# Substitutions in a nanobody designed against an XRE-family regulator

The target was an XRE-family transcriptional regulator from Thermosipho.

Target sequence: MTLRELREKKMLTQQQLAKLIGVTQRTISAYEIGQAKPSLDVAIRLAKALGVSVEDVFEAWVEGKSSQSPSE

Starting nanobody, numbered sequentially: QVQLQESGGGSVQAGGSLTLSCAASGYTSSIVLLGWFRQAPGKENEGVAAIDVGDGSTTYADSVKGRFTISRDNAKDTVYLRMNSLKPEDTAIYYCASLGFDSSLDLFGWYWGQGTQVTVSS

Structure prediction before any mutation:
């Protein structure tokens, strides 16, 4: 399950999640597509807001990064 | 401590309507999101509708858009889910849930009700 799917499962918009964890909406978008990696402290805040473990957040970040269509 | 109590569940025929309510009690000064989630037999819990306590904005699952409406009574800390045009696929246990922030612990927390059964017969 990707970070986007975890967020949507909890009925949170990118803007709402950004507000909760103290980042911009653009930063949430970047995490979801794997363009940025959350720091440990941000990953813990994500885990709490999403109701999952920090390990789940990392696995979800990896899955979202891997599910981006690679270009040649 | 936050307590959530659902009511309004029951059985209806397809095409029918129900309104669920959820009363929040206890320490609720830090609630940031209130919403409804459901779990059908053999399926994972899924979000249905939610309302942001601060700005009143609403979010709906695609499967319920246009049929379900979430609203909130600010004075009573009560949230409602009006369900119209019900389908057998809407059959599930419906849970009220809240996301709260405990400023003394600097922690978010999810709180869940006990659930109320909604059954839609074809």
């Amino acid at each position: 399950m990707t970070l986007r799917e975890l967020r949507e499962k909890k009925m949170l918009t990118q803007q709402q999640l950004a507000k909760l964890i103290g980042v911009t909406q653009r930063t949430i978008s970047a995490y979801e597509i794997g363009q940025a990696k959350p720091s440990l402290d941000v990953a813990i805040r994500l885990a709490k807001a999403l109701g999952v473990s920090v390990e789940d957040v990392f696995e979800a970040w990896v899955e979202g990064k891997s599910s981006q269509s690679p270009s040649e | 401590q936050v307590q959530l109590q659902e009511s309004g569940g029951g059985s209806v025929q397809a095409g029918g309507s129900l309104t669920l309510s959820c009363a929040a009690s206890g320490y609720t000064s830090s609630i940031v999101l209130l919403g409804w989630f459901r779990q059908a037999p053999g399926k994972e819990n899924e979000g249905v509708a939610a309302i942001d306590v601060g700005d009143g904005s609403t979010t709906y699952a695609d499967s319920v858009k246009g049929r379900f409406t979430i609203s909130r009574d600010n004075a009573k800390d009560t949230v409602y889910l009006r369900m119209n045009s019900l389908k057998p696929e809407d059959t599930a246990i419906y849970y009220c849930a809240s996301l709260g922030f405990d400023s003394s612990l600097d922690l978010f927390g999810w709180y869940w009700g006990q659930g109320t059964q909604v059954t839609v017969s074809s």

All structures and binding outcomes were predictions, untested by experiment.

## Leu105 to Ser and Phe108 to Tyr

These CDR3 substitutions strengthened the modelled interaction, and the mutant became the incumbent, or best design so far. Position 105 had no stable target contact either way. Phe108 had rested against target Leu20 and Lys48; Tyr kept only Leu20, while binder Leu107 gained packing against target Arg45. Neither substitution was tested alone.

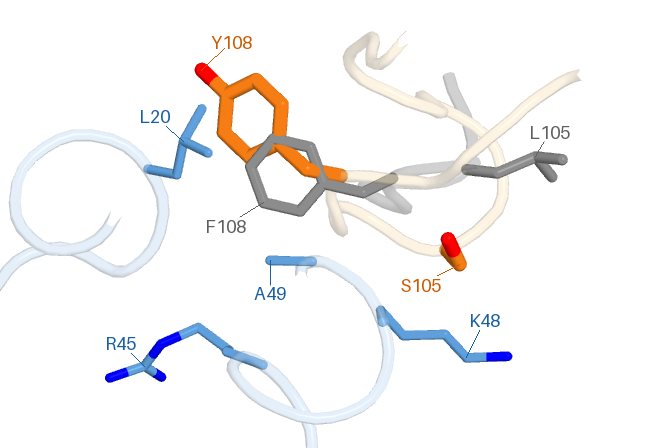
Phe108 to Tyr and Leu105 to Ser with target Leu20, Arg45, Lys48 and Ala49 (old side chains gray, new orange, target blue). These views use one predicted model apiece and draw its polar contacts as dashes; only those that persist from model to model count as bonds in the text.

## Leu33 to Val and Tyr108 to Trp

Computed binding fell sharply, so the incumbent stayed. In CDR1, Leu33 had only brushed target Lys10, Met11, Leu12 and Gln16, whereas Val packed against Leu12. Trp108 retained target Leu20 and hydrogen-bonded to its backbone, and binder Trp110 reached Leu12. However, binder Leu107 lost target Arg45, suggesting that the larger ring may have displaced CDR3.

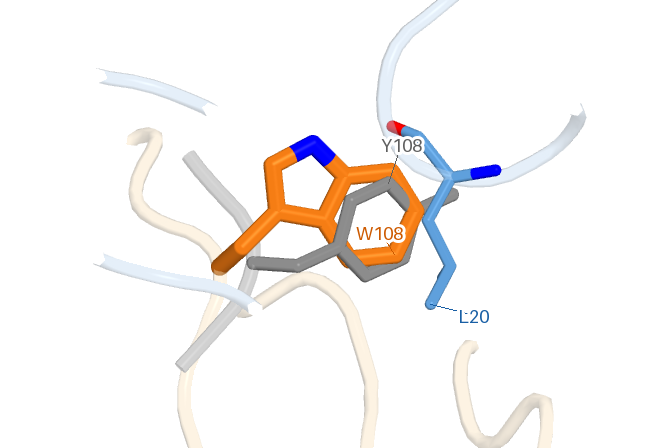
Tyr108 to Trp beside target Leu20.

## Asp52 to Asn, Leu99 to Tyr and Trp110 to Glu

This mutant was far inferior by the score and, lacking a reliable pose, was discarded. Asp52 in CDR2 had hydrogen-bonded to target Gln16. In CDR3, Leu99 had packed against target Leu12 and Leu20, and Trp110 had lain along Lys10 while hydrogen-bonding to the Ala49 backbone. Glu could replace neither Trp's broad surface nor its hydrogen-bond donor, although any of the three changes might have been responsible.

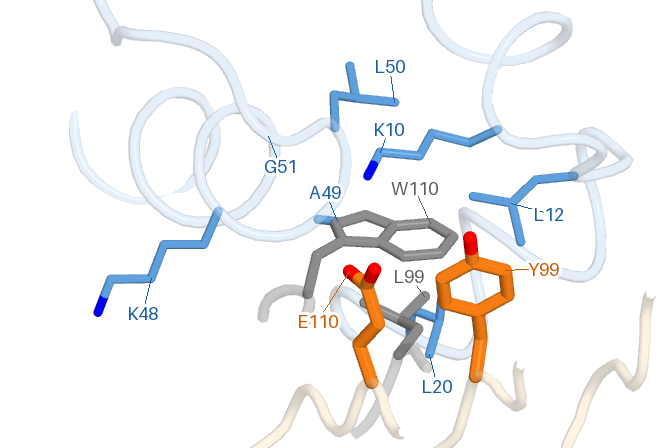
Leu99 to Tyr and Trp110 to Glu with target Lys10, Leu12, Leu20 and Ala49.

## Leu33 to Gln, Thr59 to Tyr and Leu107 to Gln

The combination was computed to be highly unfavorable and was dropped; its placement on the target was uncertain. Besides Leu33's glancing contacts, it altered Thr59 in CDR2, which had met target Met11, and Leu107, which had rested on target Ile44, Arg45 and Lys48. Polar Gln may have suited that helix poorly, since Arg and Lys offer nonpolar stems for packing.

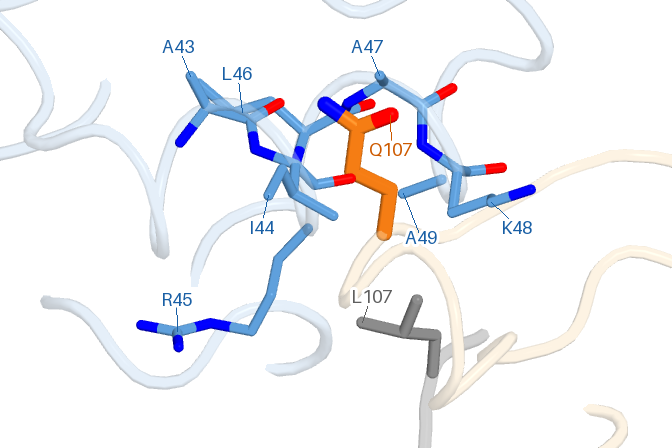
Leu107 to Gln, overlaid on the incumbent's pose, with target Ile44, Arg45 and Lys48.

## Leu33 to Glu and Leu107 to Tyr

These substitutions were predicted to destabilize the complex severely and were rejected, with no trustworthy pose to inspect. Glu33 may have put a charge too near target Met11 and Leu12, or Tyr107 may have been too bulky for Leu's site on the target helix.

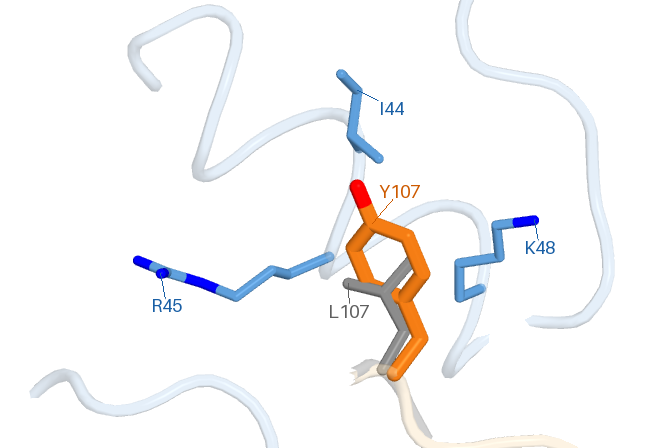
Leu107 to Tyr with target Ile44, Arg45 and Lys48.

## Leu33 to Ile and Leu34 to Met

Computed binding went up, and both CDR1 substitutions were retained. Ile33 settled against target Gln16, which Leu had only grazed. Position 34 made no lasting target contact before or after. The branched Ile plausibly fitted better, though an indirect contribution from Met34 remained possible.

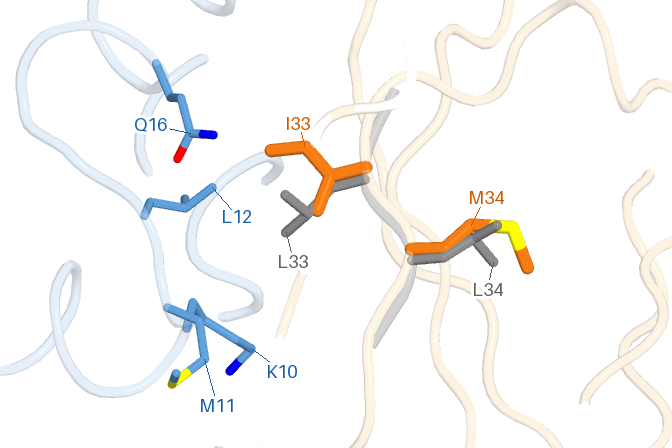
Leu33 to Ile and Leu34 to Met with target Lys10, Met11, Leu12 and Gln16.

## Phe101 to Leu

The modelled interaction was essentially unchanged, and the incumbent stood. Neither side chain at this CDR3 position consistently engaged the target, so the aromatic ring appeared dispensable.

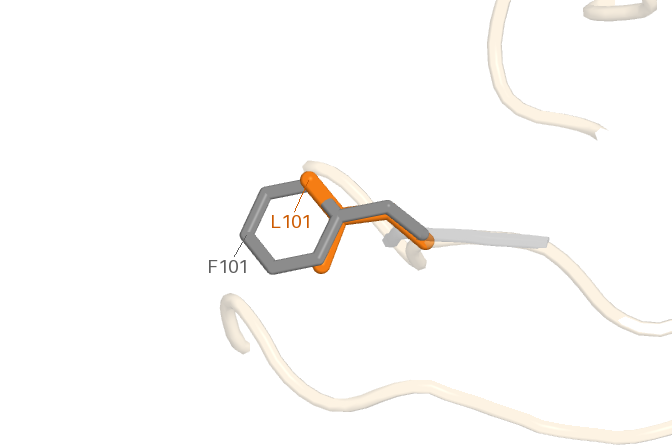
Phe101 to Leu, with no target residue near enough to draw.

## Val32 to Ala

This CDR1 substitution was computed to be favorable and entered the incumbent. Val and Ala both merely skimmed target Leu20, but the adjacent binder Ile33 gained packing against target Leu12. The smaller side chain may have let its neighbor sit closer.

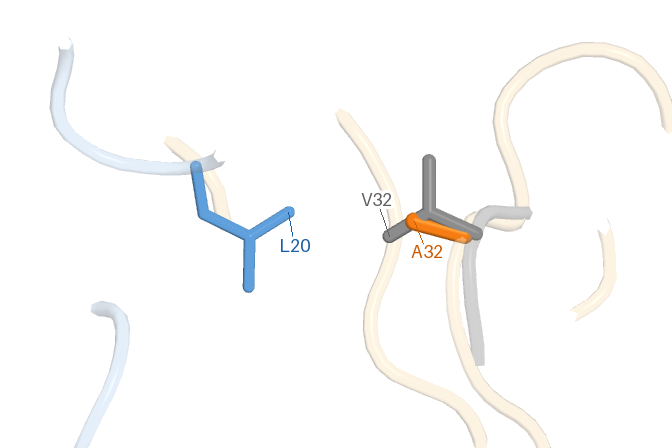
Val32 to Ala beside target Leu20.

## Ser103 to Arg and Gly109 to Val

Superior by the score, this CDR3 mutant replaced the incumbent. Gly109 had scarcely reached target Lys48, whereas Val supplied a nonpolar side chain that packed against it. Position 103 formed no persistent contact as Ser or Arg. Val109 offered the more direct explanation, but was not tested separately.

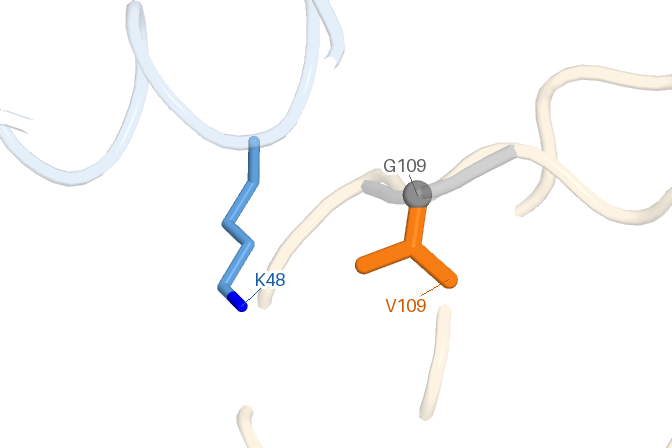
Gly109 to Val beside target Lys48.

## Asp52 to Lys

The modelled interaction became much weaker, no dependable pose emerged, and Asp was kept. Asp52 had hydrogen-bonded to target Gln16. Lys was longer, could not accept a hydrogen bond, and probably brought positive charge near target Lys19.

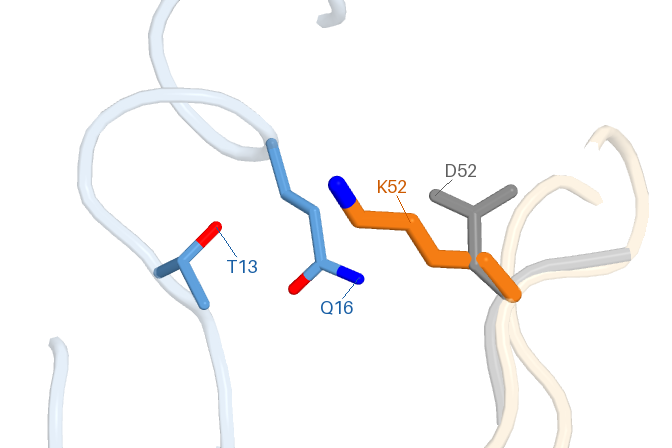
Asp52 to Lys, overlaid on the incumbent's pose, with target Thr13 and Gln16.

## Ser29 to Asp and Phe101 to Leu

Computed binding held about level, and the pair was not adopted. Neither position 29 in CDR1 nor position 101 in CDR3 had regular contact with the target, before or after substitution.

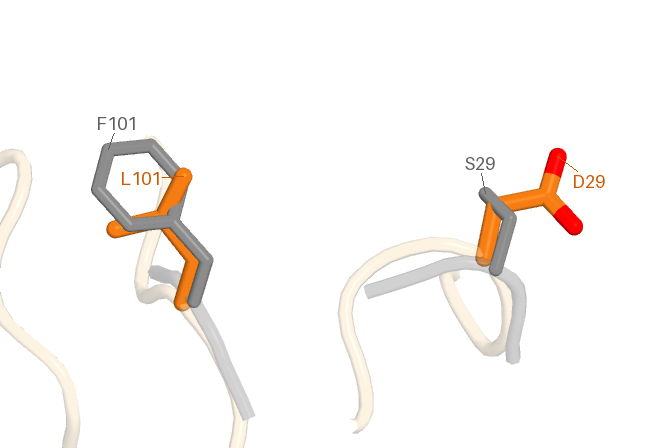
Ser29 to Asp and Phe101 to Leu, with no target residue within drawing range.

## Ser29 to Asp, Gly100 to Ser and Phe101 to Leu

Together these were predicted to stabilize the complex, and all three were carried forward. None made a sustained target contact, yet binder Asp52 gained a salt bridge to target Lys19. Since the preceding mutant lacked only Ser100, that substitution accounted for the gain in this background. Replacing flexible Gly may have restrained CDR3, but the contacts did not reveal a mechanism.

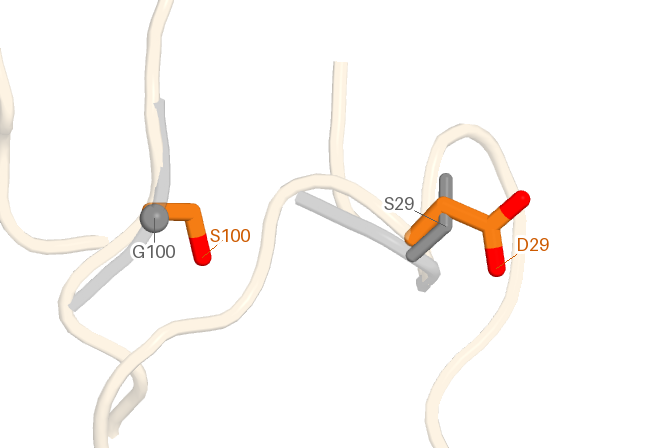
Ser29 to Asp and Gly100 to Ser, with no target residue close enough to show.

## Ile33 to Asn, Ala50 to Met and Thr59 to Ile

The mutant was comparable by the score, leaving the incumbent in place. In CDR2, Met50 packed against target Met11, which Ala had hardly reached, and Ile59 added target Leu12 to Thr's Met11 contact. Binder Ser57 gained a hydrogen bond to target Gln16. Conversely, Asn33 loosened Ile's contacts with target Leu12 and Gln16, and framework Phe37 of the binder lost Met11. Gains and losses apparently cancelled.

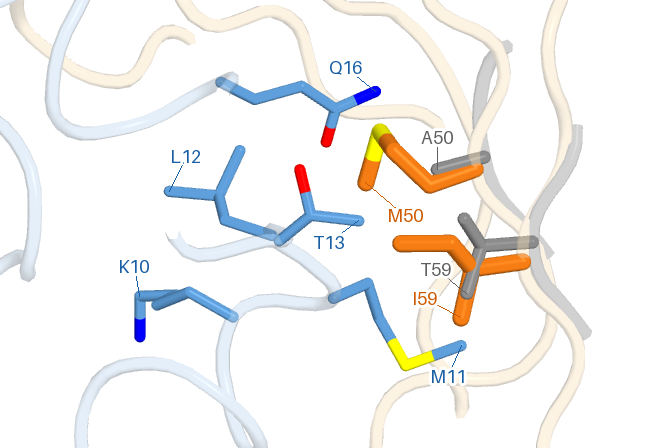
Thr59 to Ile and Ala50 to Met with target Met11, Leu12 and Gln16.

## Leu107 to Val and Val109 to Leu

Computed binding went down, and neither substitution was kept. The shorter Val107 retained target Arg45 and Lys48 but lost Ile44, while Leu109 packed against Lys48 as Val had. A backbone-to-backbone hydrogen bond that the incumbent made between binder Tyr108 and target Ala49 also disappeared. With composition unchanged, side-chain reach and shape seemed to matter.

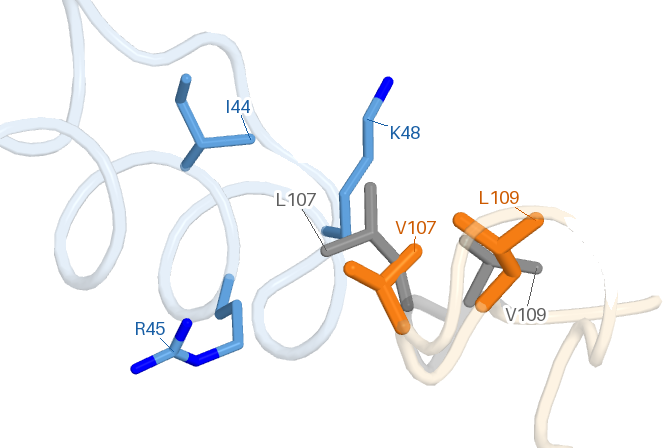
Leu107 to Val and Val109 to Leu with target Ile44, Arg45 and Lys48.

## Tyr108 to Leu

This substitution weakened the modelled interaction, so Tyr remained. Leu still packed against target Leu20, but the backbone hydrogen bond to target Ala49 was lost. The Tyr ring may have helped position the main chain for that bond.

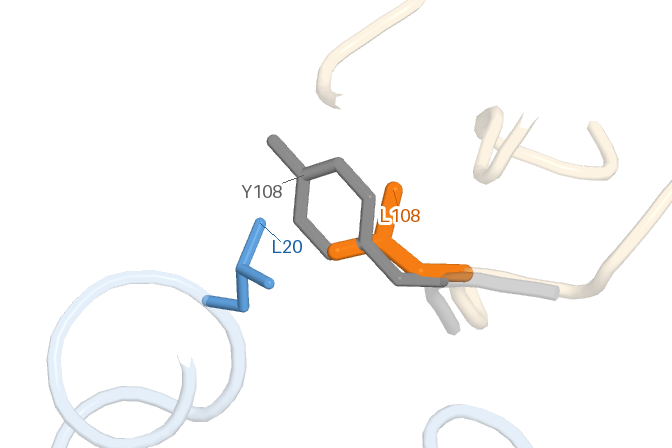
Tyr108 to Leu beside target Leu20.

## Ile33 to Leu, Tyr108 to Arg and Val109 to Pro

The set was computed to be strongly unfavorable and was rejected. Leu33 kept target Leu12 but lost Gln16. Arg108 and Pro109 held no stable contacts, forfeiting target Leu20, Lys48 and the Ala49 backbone bond. Binder Leu99 lost target Leu12, and Leu107 traded target Ile44 and Arg45 for Ala49. A charge beside Leu20, or Pro's constrained backbone, could have dislodged CDR3.

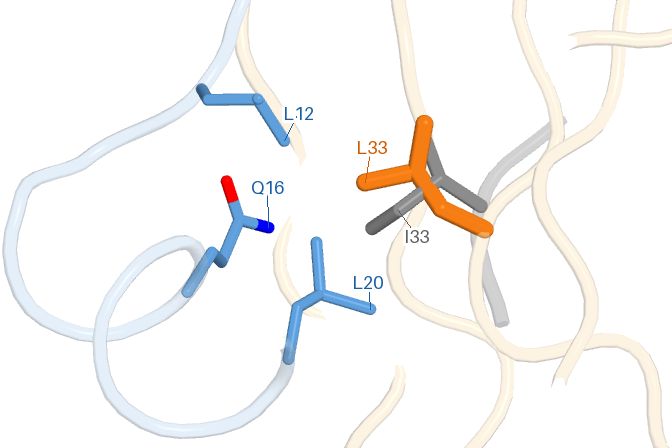
Ile33 to Leu with target Leu12, Gln16 and Leu20.

## Final design and the target's preferences

The best design was the incumbent established by Ser29 to Asp, Gly100 to Ser and Phe101 to Leu. It was far superior to the starting nanobody by the score, with a confidently predicted interface.

Final sequence: QVQLQESGGGSVQAGGSLTLSCAASGYTDSIAIMGWFRQAPGKENEGVAAIDVGDGSTTYADSVKGRFTISRDNAKDTVYLRMNSLKPEDTAIYYCASLSLDRSSDLYVWYWGQGTQVTVSS

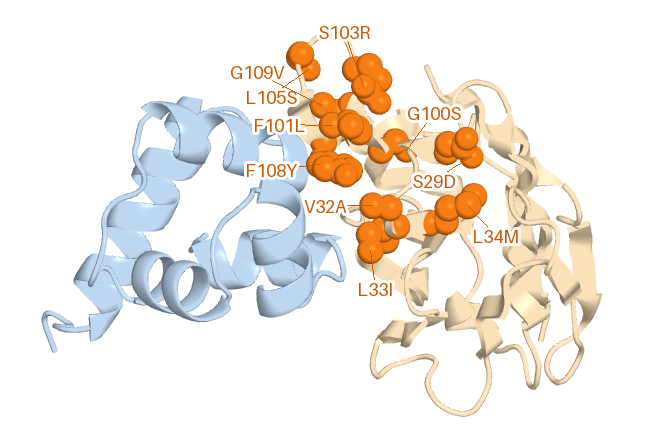
The final complex, with the target pale blue, the binder pale orange and side chains differing from the start as orange spheres.

The predictions favored nonpolar packing secured by a few polar bonds. In CDR3, aliphatic Leu107 and Val109 covered the target helix bearing Ile44, Arg45 and Lys48. Aromatic Tyr108 and Trp110 packed against target Leu20 and Lys10, respectively, and both hydrogen-bonded to the Ala49 backbone. Binder Ile33, Phe37, Thr59 and Leu99 covered target Lys10 to Leu12, Gln16 and Leu20 between them. Two binder acids complemented target lysines: framework Glu44 paired with Lys9, and Asp52 with Lys19 while also bonding to Gln16. Small Ala32 and Ser100 appeared to help indirectly.

The clearest substitutions to avoid were Lys at binder position 52 and Leu at 108. The predictions also disfavored mutants that replaced Leu99, Leu107 or Trp110, or carried Glu or Gln at 33, Trp or Arg at 108, or Pro at 109, although these changes were tested only in combinations.